# Side-chain changes in a minibinder against a bacterial peroxiredoxin

The target is a bacterial thioredoxin-dependent peroxiredoxin.

Target sequence: MTSTQRSPTTGDQAPDFTLPAILDQNKTEGAFRLFDTLNKLNSGGVVLFFYPKDNTPGCTIEAIEFTENLEAFAKAGVMIIGISPDPIKMHHKFIDKQSLQVILVSDEEKTALEAYSVWVEKSMFGRKYMGVERSTFLINSKGTIAKAWRKVKVKGHVDEVLEAALAINV

Starting binder: GIEDVPDEELDNLPFDQQVEFMAEVRRKMLRFVRRKYPKYFRMLKRQVNAIYRRALRQMIKNQKFLEILGNALEDFETLLDLMQ

This is the structural model for those sequences.
Amino acid sequence: MTSTQRSPTTGDQAPDFTLPAILDQNKTEGAFRLFDTLNKLNSGGVVLFFYPKDNTPGCTIEAIEFTENLEAFAKAGVMIIGISPDPIKMHHKFIDKQSLQVILVSDEEKTALEAYSVWVEKSMFGRKYMGVERSTFLINSKGTIAKAWRKVKVKGHVDEVLEAALAINV
Amino acid sequence: GIEDVPDEELDNLPFDQQVEFMAEVRRKMLRFVRRKYPKYFRMLKRQVNAIYRRALRQMIKNQKFLEILGNALEDFETLLDLMQ
Repeated sequence: MTSTQRSPTTGDQAPDFTLPAILDQNKTEGAFRLFDTLNKLNSGGVVLFFYPKDNTPGCTIEAIEFTENLEAFAKAGVMIIGISPDPIKMHHKFIDKQSLQVILVSDEEKTALEAYSVWVEKSMFGRKYMGVERSTFLINSKGTIAKAWRKVKVKGHVDEVLEAALAINV
Repeated sequence: GIEDVPDEELDNLPFDQQVEFMAEVRRKMLRFVRRKYPKYFRMLKRQVNAIYRRALRQMIKNQKFLEILGNALEDFETLLDLMQ
């Protein structure tokens, strides 16, 4: 069937990807492969949060709130992965400056951003430009999107994601 | 206005015209924040001016103007996220 790709949503298989990342608290650089990570889980899952740009106020608040809640997510068996088009060197600076403990994936070529339909045309002052639509996906250990949030407003969002993660029970 | 210039023409503008284009973008940003967030205008003006200065530095390094403009607009959008 000629593909008519629609935006990934609840119930869909999450698009796989392999991209450079900072993988752990020791800031190990390496390839992050979504389905390799999922295949190591017996239950729980992964949260992917897509954000526009390192070291900007909204993105900083979001990443800090995820970091502050990592223990609660871990009790649900859920890992937290941030993705932006920033280069890996900018991710190093972001982690250092904000004491982040989430995994950060670098998607300079926009491959995961496009696969999740979060690299979108924006408009301001009559000028169009491409950017990241802040979005979050909760993906269970079977690779199914359990819940998707698009056009995310940062205030209160991490609490909503945590509530959903605690309810996943797979 | 700035909304009418095709993308391909922007990269070909002489440097001084690109500077004037970015100055107009800055004025639109200032007008926007004055209208929507008048109580925070002084703080937001400083941030808009920082966006503008970064754009000028990128222009001096001969980076593509369309990329510089997109970066400035994205920076402004993320600044406005602070106000939500």

Every structure and binding effect described here is a computed prediction, and none has been measured.

## 1. F76M

With F76M included, the binder is predicted to fall far behind the running best, here the starting design. Phe76, in the binder's fourth helix, rests against target Met124 and Phe125. The methionine mutant cannot be placed reliably on the target, so its contacts are unknown. Methionine is also hydrophobic, which suggests that this patch needs the bulk or flat shape of the ring. Phe76 stays.

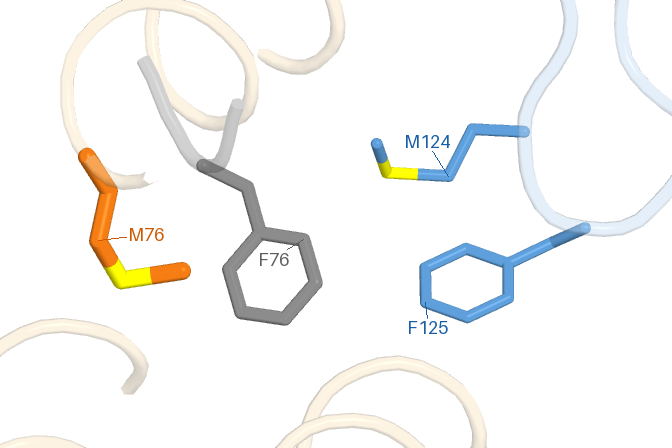
F76M laid onto the earlier design's pose near target Met124 and Phe125, with the old side chain gray, the new one orange and target residues blue. Here and below, any dashes link polar atoms that lie close in one sampled model; some don't hold up in repeat predictions, and the text doesn't count them.

## 2. I2V

Once I2V is adopted, the binder is expected to bind about as before. Ile2, in the binder's N-terminal loop, hydrogen-bonds to target Arg127 through its backbone, whereas Val2 only grazes that residue. The bond seems dispensable, perhaps because this end of the chain is mobile. The change is not kept.

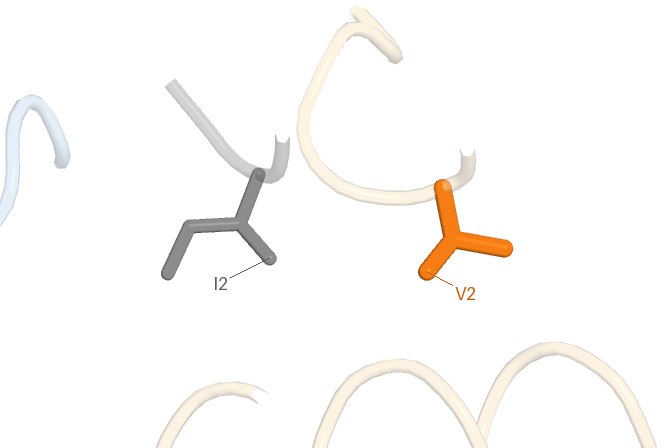
I2V, with the old binder laid onto the new pose and no target residue close enough to be drawn.

## 3. K28P

If K28P is engineered into the binder, the target is predicted to find it a far looser partner. Lys28, in the binder's second helix, lies against target Phe125, and the mutant yields no trustworthy binding pose. Proline removes the long side chain and a backbone NH that the helix needs, so the damage may be to the fold as much as to the contact. Lys28 is retained.

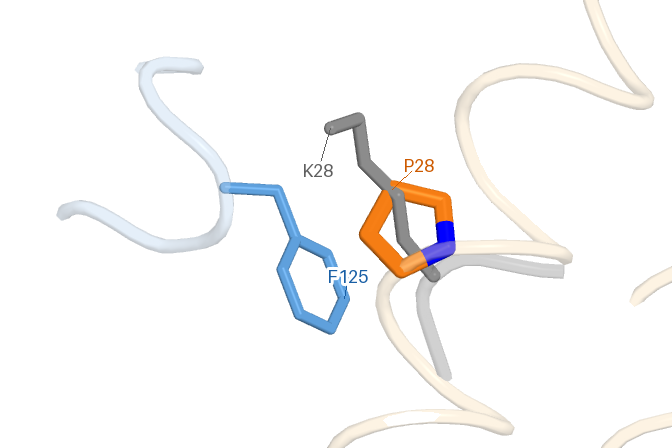
K28P laid onto the earlier design's pose, beside target Phe125.

## 4. V5Q

V5Q appears to have little effect on predicted binding. Binder position 5, in the N-terminal loop, hydrogen-bonds to target Arg127 through its main chain, which glutamine does as well as valine. Elsewhere, binder Phe21 loses touch with Arg127 and binder Glu77 loses its hydrogen bond to target Tyr129, at no evident cost. Val5 stays.

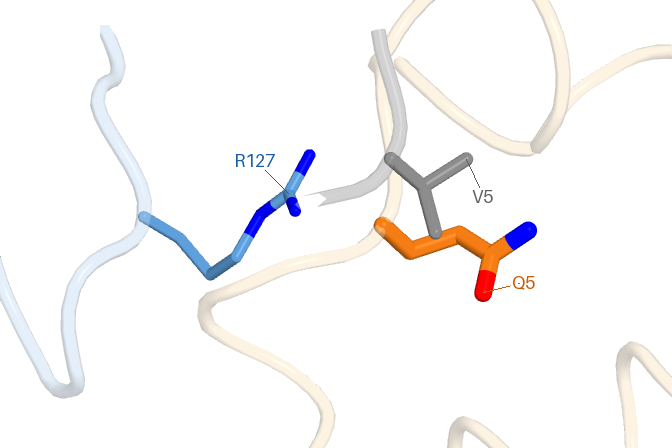
V5Q beside target Arg127.

## 5. D7E

With D7E in place, the binder should track the running best closely in predicted affinity. Asp7, in the binder's first helix, forms a salt bridge with target Arg127. The longer glutamate only brushes Arg127 and target Lys128, and binder Phe21 again loses contact with the arginine. I infer that this bridge contributes little, as is common for exposed ion pairs. The change is set aside.

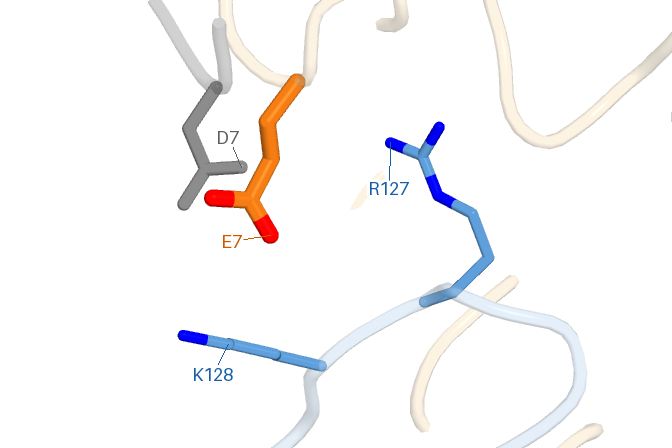
D7E with target Arg127 and Lys128.

## 6. P6A

Once P6A is made, the modelled binder holds the target much as before. Pro6, in the loop leading into the binder's first helix, just skims target Arg127, and alanine makes no lasting contact. Neither the ring nor its stiffness seems important here. The running best is unchanged.

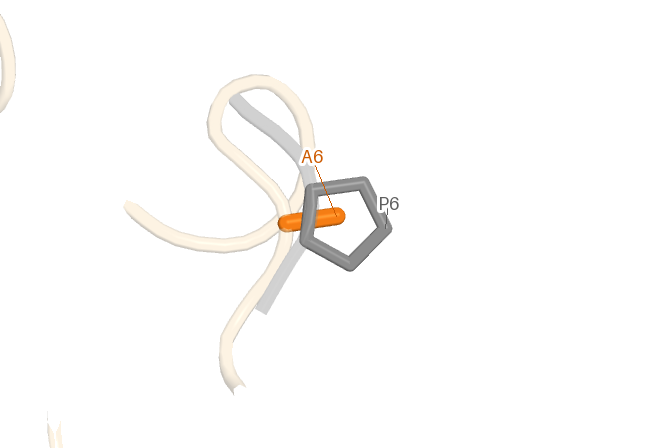
P6A, with no target residue close enough to be drawn.

## 7. L73N

If L73N is introduced, the target is expected to find the binder a much looser partner. Leu73, in the binder's fourth helix, nestles among target Met124, Phe125 and Tyr129. With asparagine, no dependable complex emerges. An amide is costly to bury without hydrogen-bonding partners, and asparagine is a poorer helix former, so either could be responsible. Leu73 is retained.

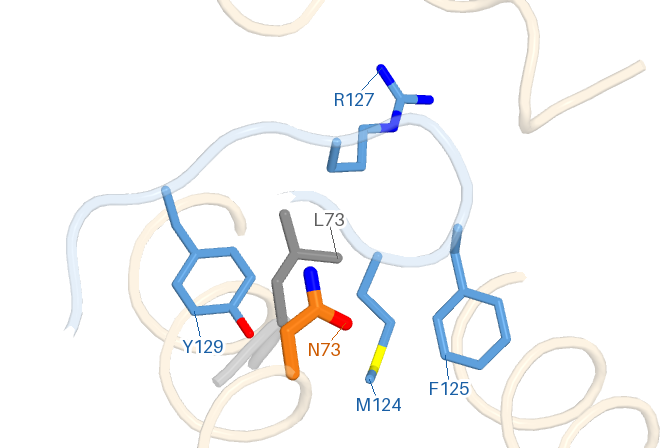
L73N with target Met124, Phe125, Arg127 and Tyr129.

## 8. T78L

T78L appears to improve predicted binding. Thr78, in the binder's fourth helix, sits against target Pro52 and Thr56. Leucine keeps both contacts and extends to target Lys53. It probably covers more of the nonpolar surface these loop residues offer, and it also suits a helix better than β-branched threonine. This mutant becomes the running best.

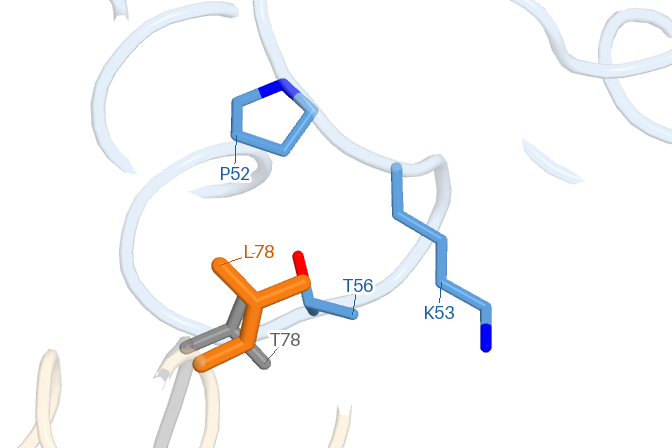
T78L with target Pro52, Lys53 and Thr56.

## 9. I60K/D81E

As long as I60K/D81E is included, the binder is predicted to outbind the running best. Position 60, in the binder's third helix, makes no persistent target contact as either residue. Position 81, in the fourth, keeps its salt bridge to target Arg134. Other contacts shuffle: binder Ile2 takes over from Glu3 in hydrogen-bonding to target Arg127, and Glu3 settles against target Gly126. Binder Leu69 and Leu73 lose contact with target Arg127 and Phe125, respectively.

Glutamate may reach the arginine more comfortably, or lysine may suit the binder's surface, but the contacts do not explain the gain and neither change can be credited alone. Both are carried forward with T78L.

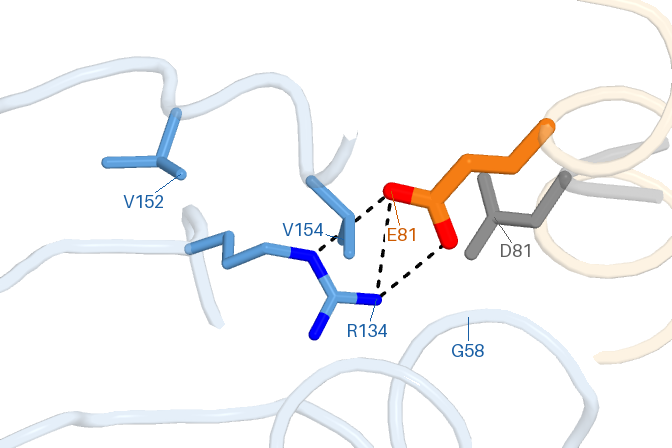
D81E with target Gly58, Arg134, Val152 and Val154.

## 10. F32Y

Once F32Y is adopted, the binder is expected to bind the target about as tightly as before. Both rings, projecting from the binder's second helix, lean on target Phe125. The added hydroxyl seems to be tolerated without finding a useful partner, and Phe32 stays.

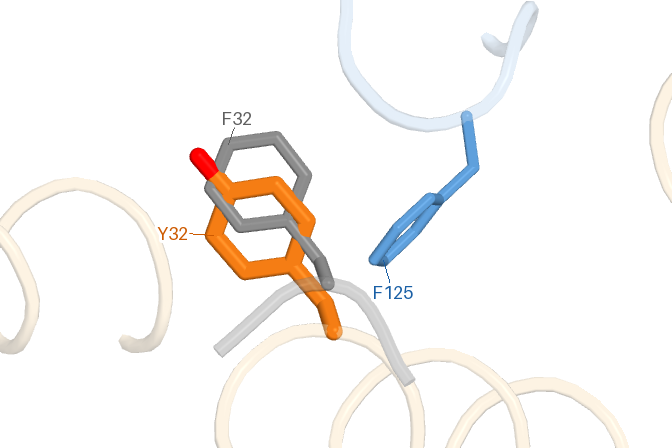
F32Y beside target Phe125.

## 11. E81S

If E81S is built in, the target is predicted to find the binder a looser partner. Binder Glu81 pairs with target Arg134, while the short, neutral serine makes no sustained contact. This ion pair therefore seems to matter in a way that the one at binder Asp7 does not. Glu81 is retained.

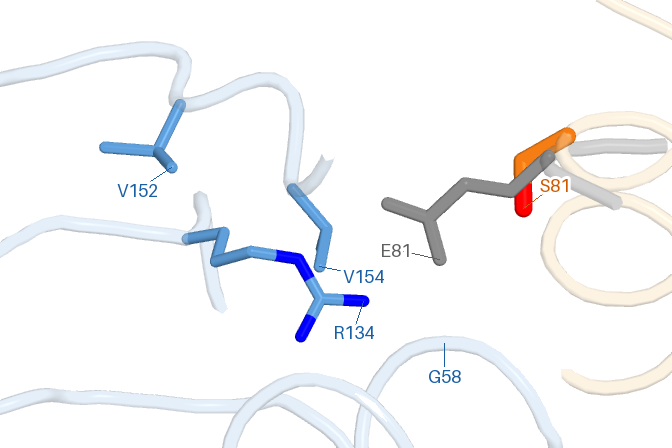
E81S with target Gly58, Arg134, Val152 and Val154.

## 12. L78S

L78S appears to impair binding in the model. Binder Leu78 lies against target Pro52 and Thr56, and serine trades that packing for hydrogen bonds to Thr56 and the backbone of target Gly58. Binder Leu73 meanwhile shifts its contact from target Arg127 to Phe125. The new bonds probably just replace bonds to water, too small a return for the lost nonpolar surface. Leu78 stays.

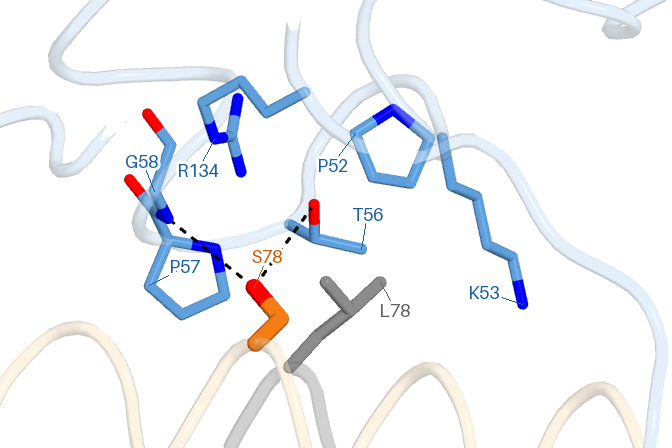
L78S with target Pro52, Lys53, Thr56, Pro57, Gly58 and Arg134.

## 13. E81Y

With E81Y included, the binder is expected to underperform the running best. Binder Tyr81 lies along target Gly58, Lys153 and Val154 and hydrogen-bonds to the Val154 backbone, but the salt bridge to target Arg134 is gone. Taken with the serine result, this suggests that the position needs negative charge more than added contact area. The change is dropped.

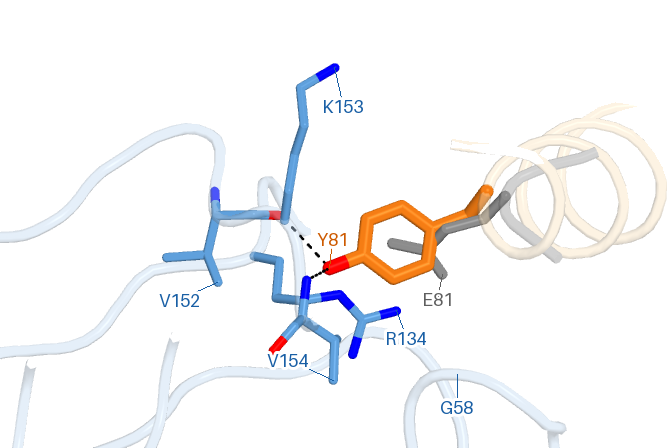
E81Y with target Gly58, Arg134, Val152, Lys153 and Val154.

## 14. V5W

Once V5W is made, predicted binding stays about where it was. Binder Trp5 keeps the main-chain hydrogen bond to target Arg127, and its large ring adds no contact. Valine, glutamine and tryptophan behave alike, as one would expect when the backbone does the work. Val5 remains.

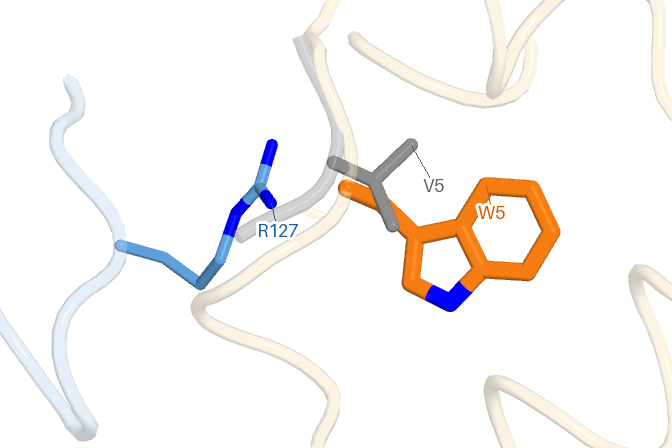
V5W beside target Arg127.

## 15. D75E/E77I

If D75E/E77I is engineered into the binder, the target is predicted to find it a far looser partner. Both positions lie in the binder's fourth helix. Asp75 forms a salt bridge with target Lys53, which Glu75 touches without pairing. Glu77 lies along target Lys122, forms a salt bridge with it and hydrogen-bonds to target Tyr129, whereas Ile77 offers only nonpolar contact with target Met124 and Tyr129. Binder Glu3 also comes away from target Gly126.

Leaving both lysines without these partners is the likely cause, though the loss cannot be divided between the changes. Neither is kept.

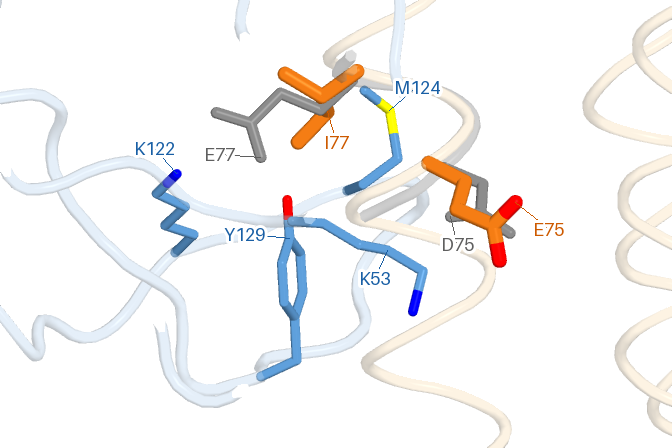
D75E/E77I with target Lys53, Lys122, Met124 and Tyr129.

## 16. L78E

L78E appears to weaken predicted binding. Binder Glu78 gives up leucine's contact with target Pro52 but still touches target Thr56, and it hydrogen-bonds to Thr56 and the backbone of target Gly58 and Cys59. It also forms a salt bridge with target Arg134, while binder Glu81 loses its own and rests against Gly58. Binder Glu74 picks up target Pro52 and Lys122, and binder Leu73 leaves target Arg127.

The network looks rich, but the Arg134 bridge has only changed hands, and the carboxylate presumably pays to shed its water. As with serine, polar bonds seem a poor exchange for leucine's packing. Leu78 stays.

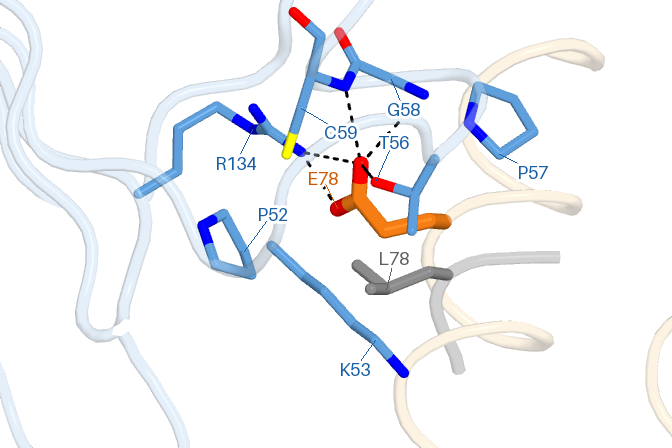
L78E with target Pro52, Lys53, Thr56, Pro57, Gly58, Cys59 and Arg134.

## 17. L82P

With L82P included, the binder is predicted to outbind the running best. Position 82, at the end of the binder's fourth helix, contacts target Pro57 as either leucine or proline. So near the C-terminus, proline has little helix left to disrupt, and its compact ring may fit the target's ring well.

Farther off, binder Glu3 leaves target Gly126 and replaces Ile2 in hydrogen-bonding to target Arg127. Binder Asp7 gains a hydrogen bond to the backbone of target Lys128, and binder Leu73 moves from Arg127 to target Phe125. The contacts do not single out a cause for the gain. The change is kept.

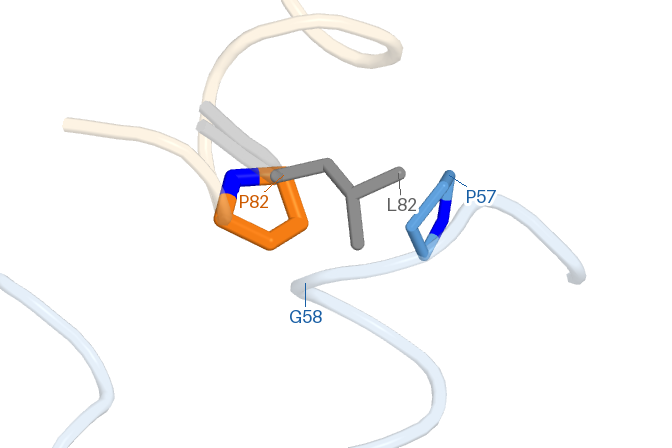
L82P with target Pro57 and Gly58.

## What this target wants from a binder

The best design overall is I60K/T78L/D81E/L82P. It has a confidently modelled interface and is predicted to bind far better than the starting design.

Final binder: GIEDVPDEELDNLPFDQQVEFMAEVRRKMLRFVRRKYPKYFRMLKRQVNAIYRRALRQMKKNQKFLEILGNALEDFELLLEPMQ

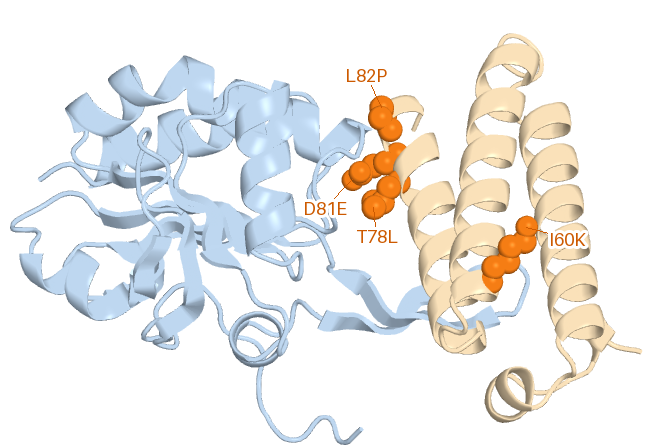
The final complex, with the target pale blue, the binder pale orange and side chains that differ from the start as orange spheres.

The predictions favor an interface carried mainly by the binder's fourth helix. Leu73 and Phe76 cover the target's hydrophobic patch around Met124 and Phe125, where a sizeable aliphatic side chain and an aromatic ring are preferred, respectively. The second helix supports them with Lys28, Met29 and a ring at 32, either phenylalanine or tyrosine. Against target Pro52 and Thr56, binder position 78 does best with leucine, and against target Pro57, position 82 does better with proline than leucine.

Around this packing, the models favor acidic side chains facing the target's basic ones: binder Asp75 at Lys53 and Glu77 at Lys122, which were tested only together, and Glu81 at Arg134. The binder's N-terminal positions 2, 5, 6 and 7, near target Arg127, tolerate the changes tried but gain nothing from them.

The predictions argue against asparagine at binder position 73, methionine at 76, small or charged polar residues at 78, neutral residues at 81, the combined loss of the salt bridges at 75 and 77, and proline within the second helix. Extra contacts are not expected to help when they cost a well-fitted hydrophobic side chain or a useful ion pair.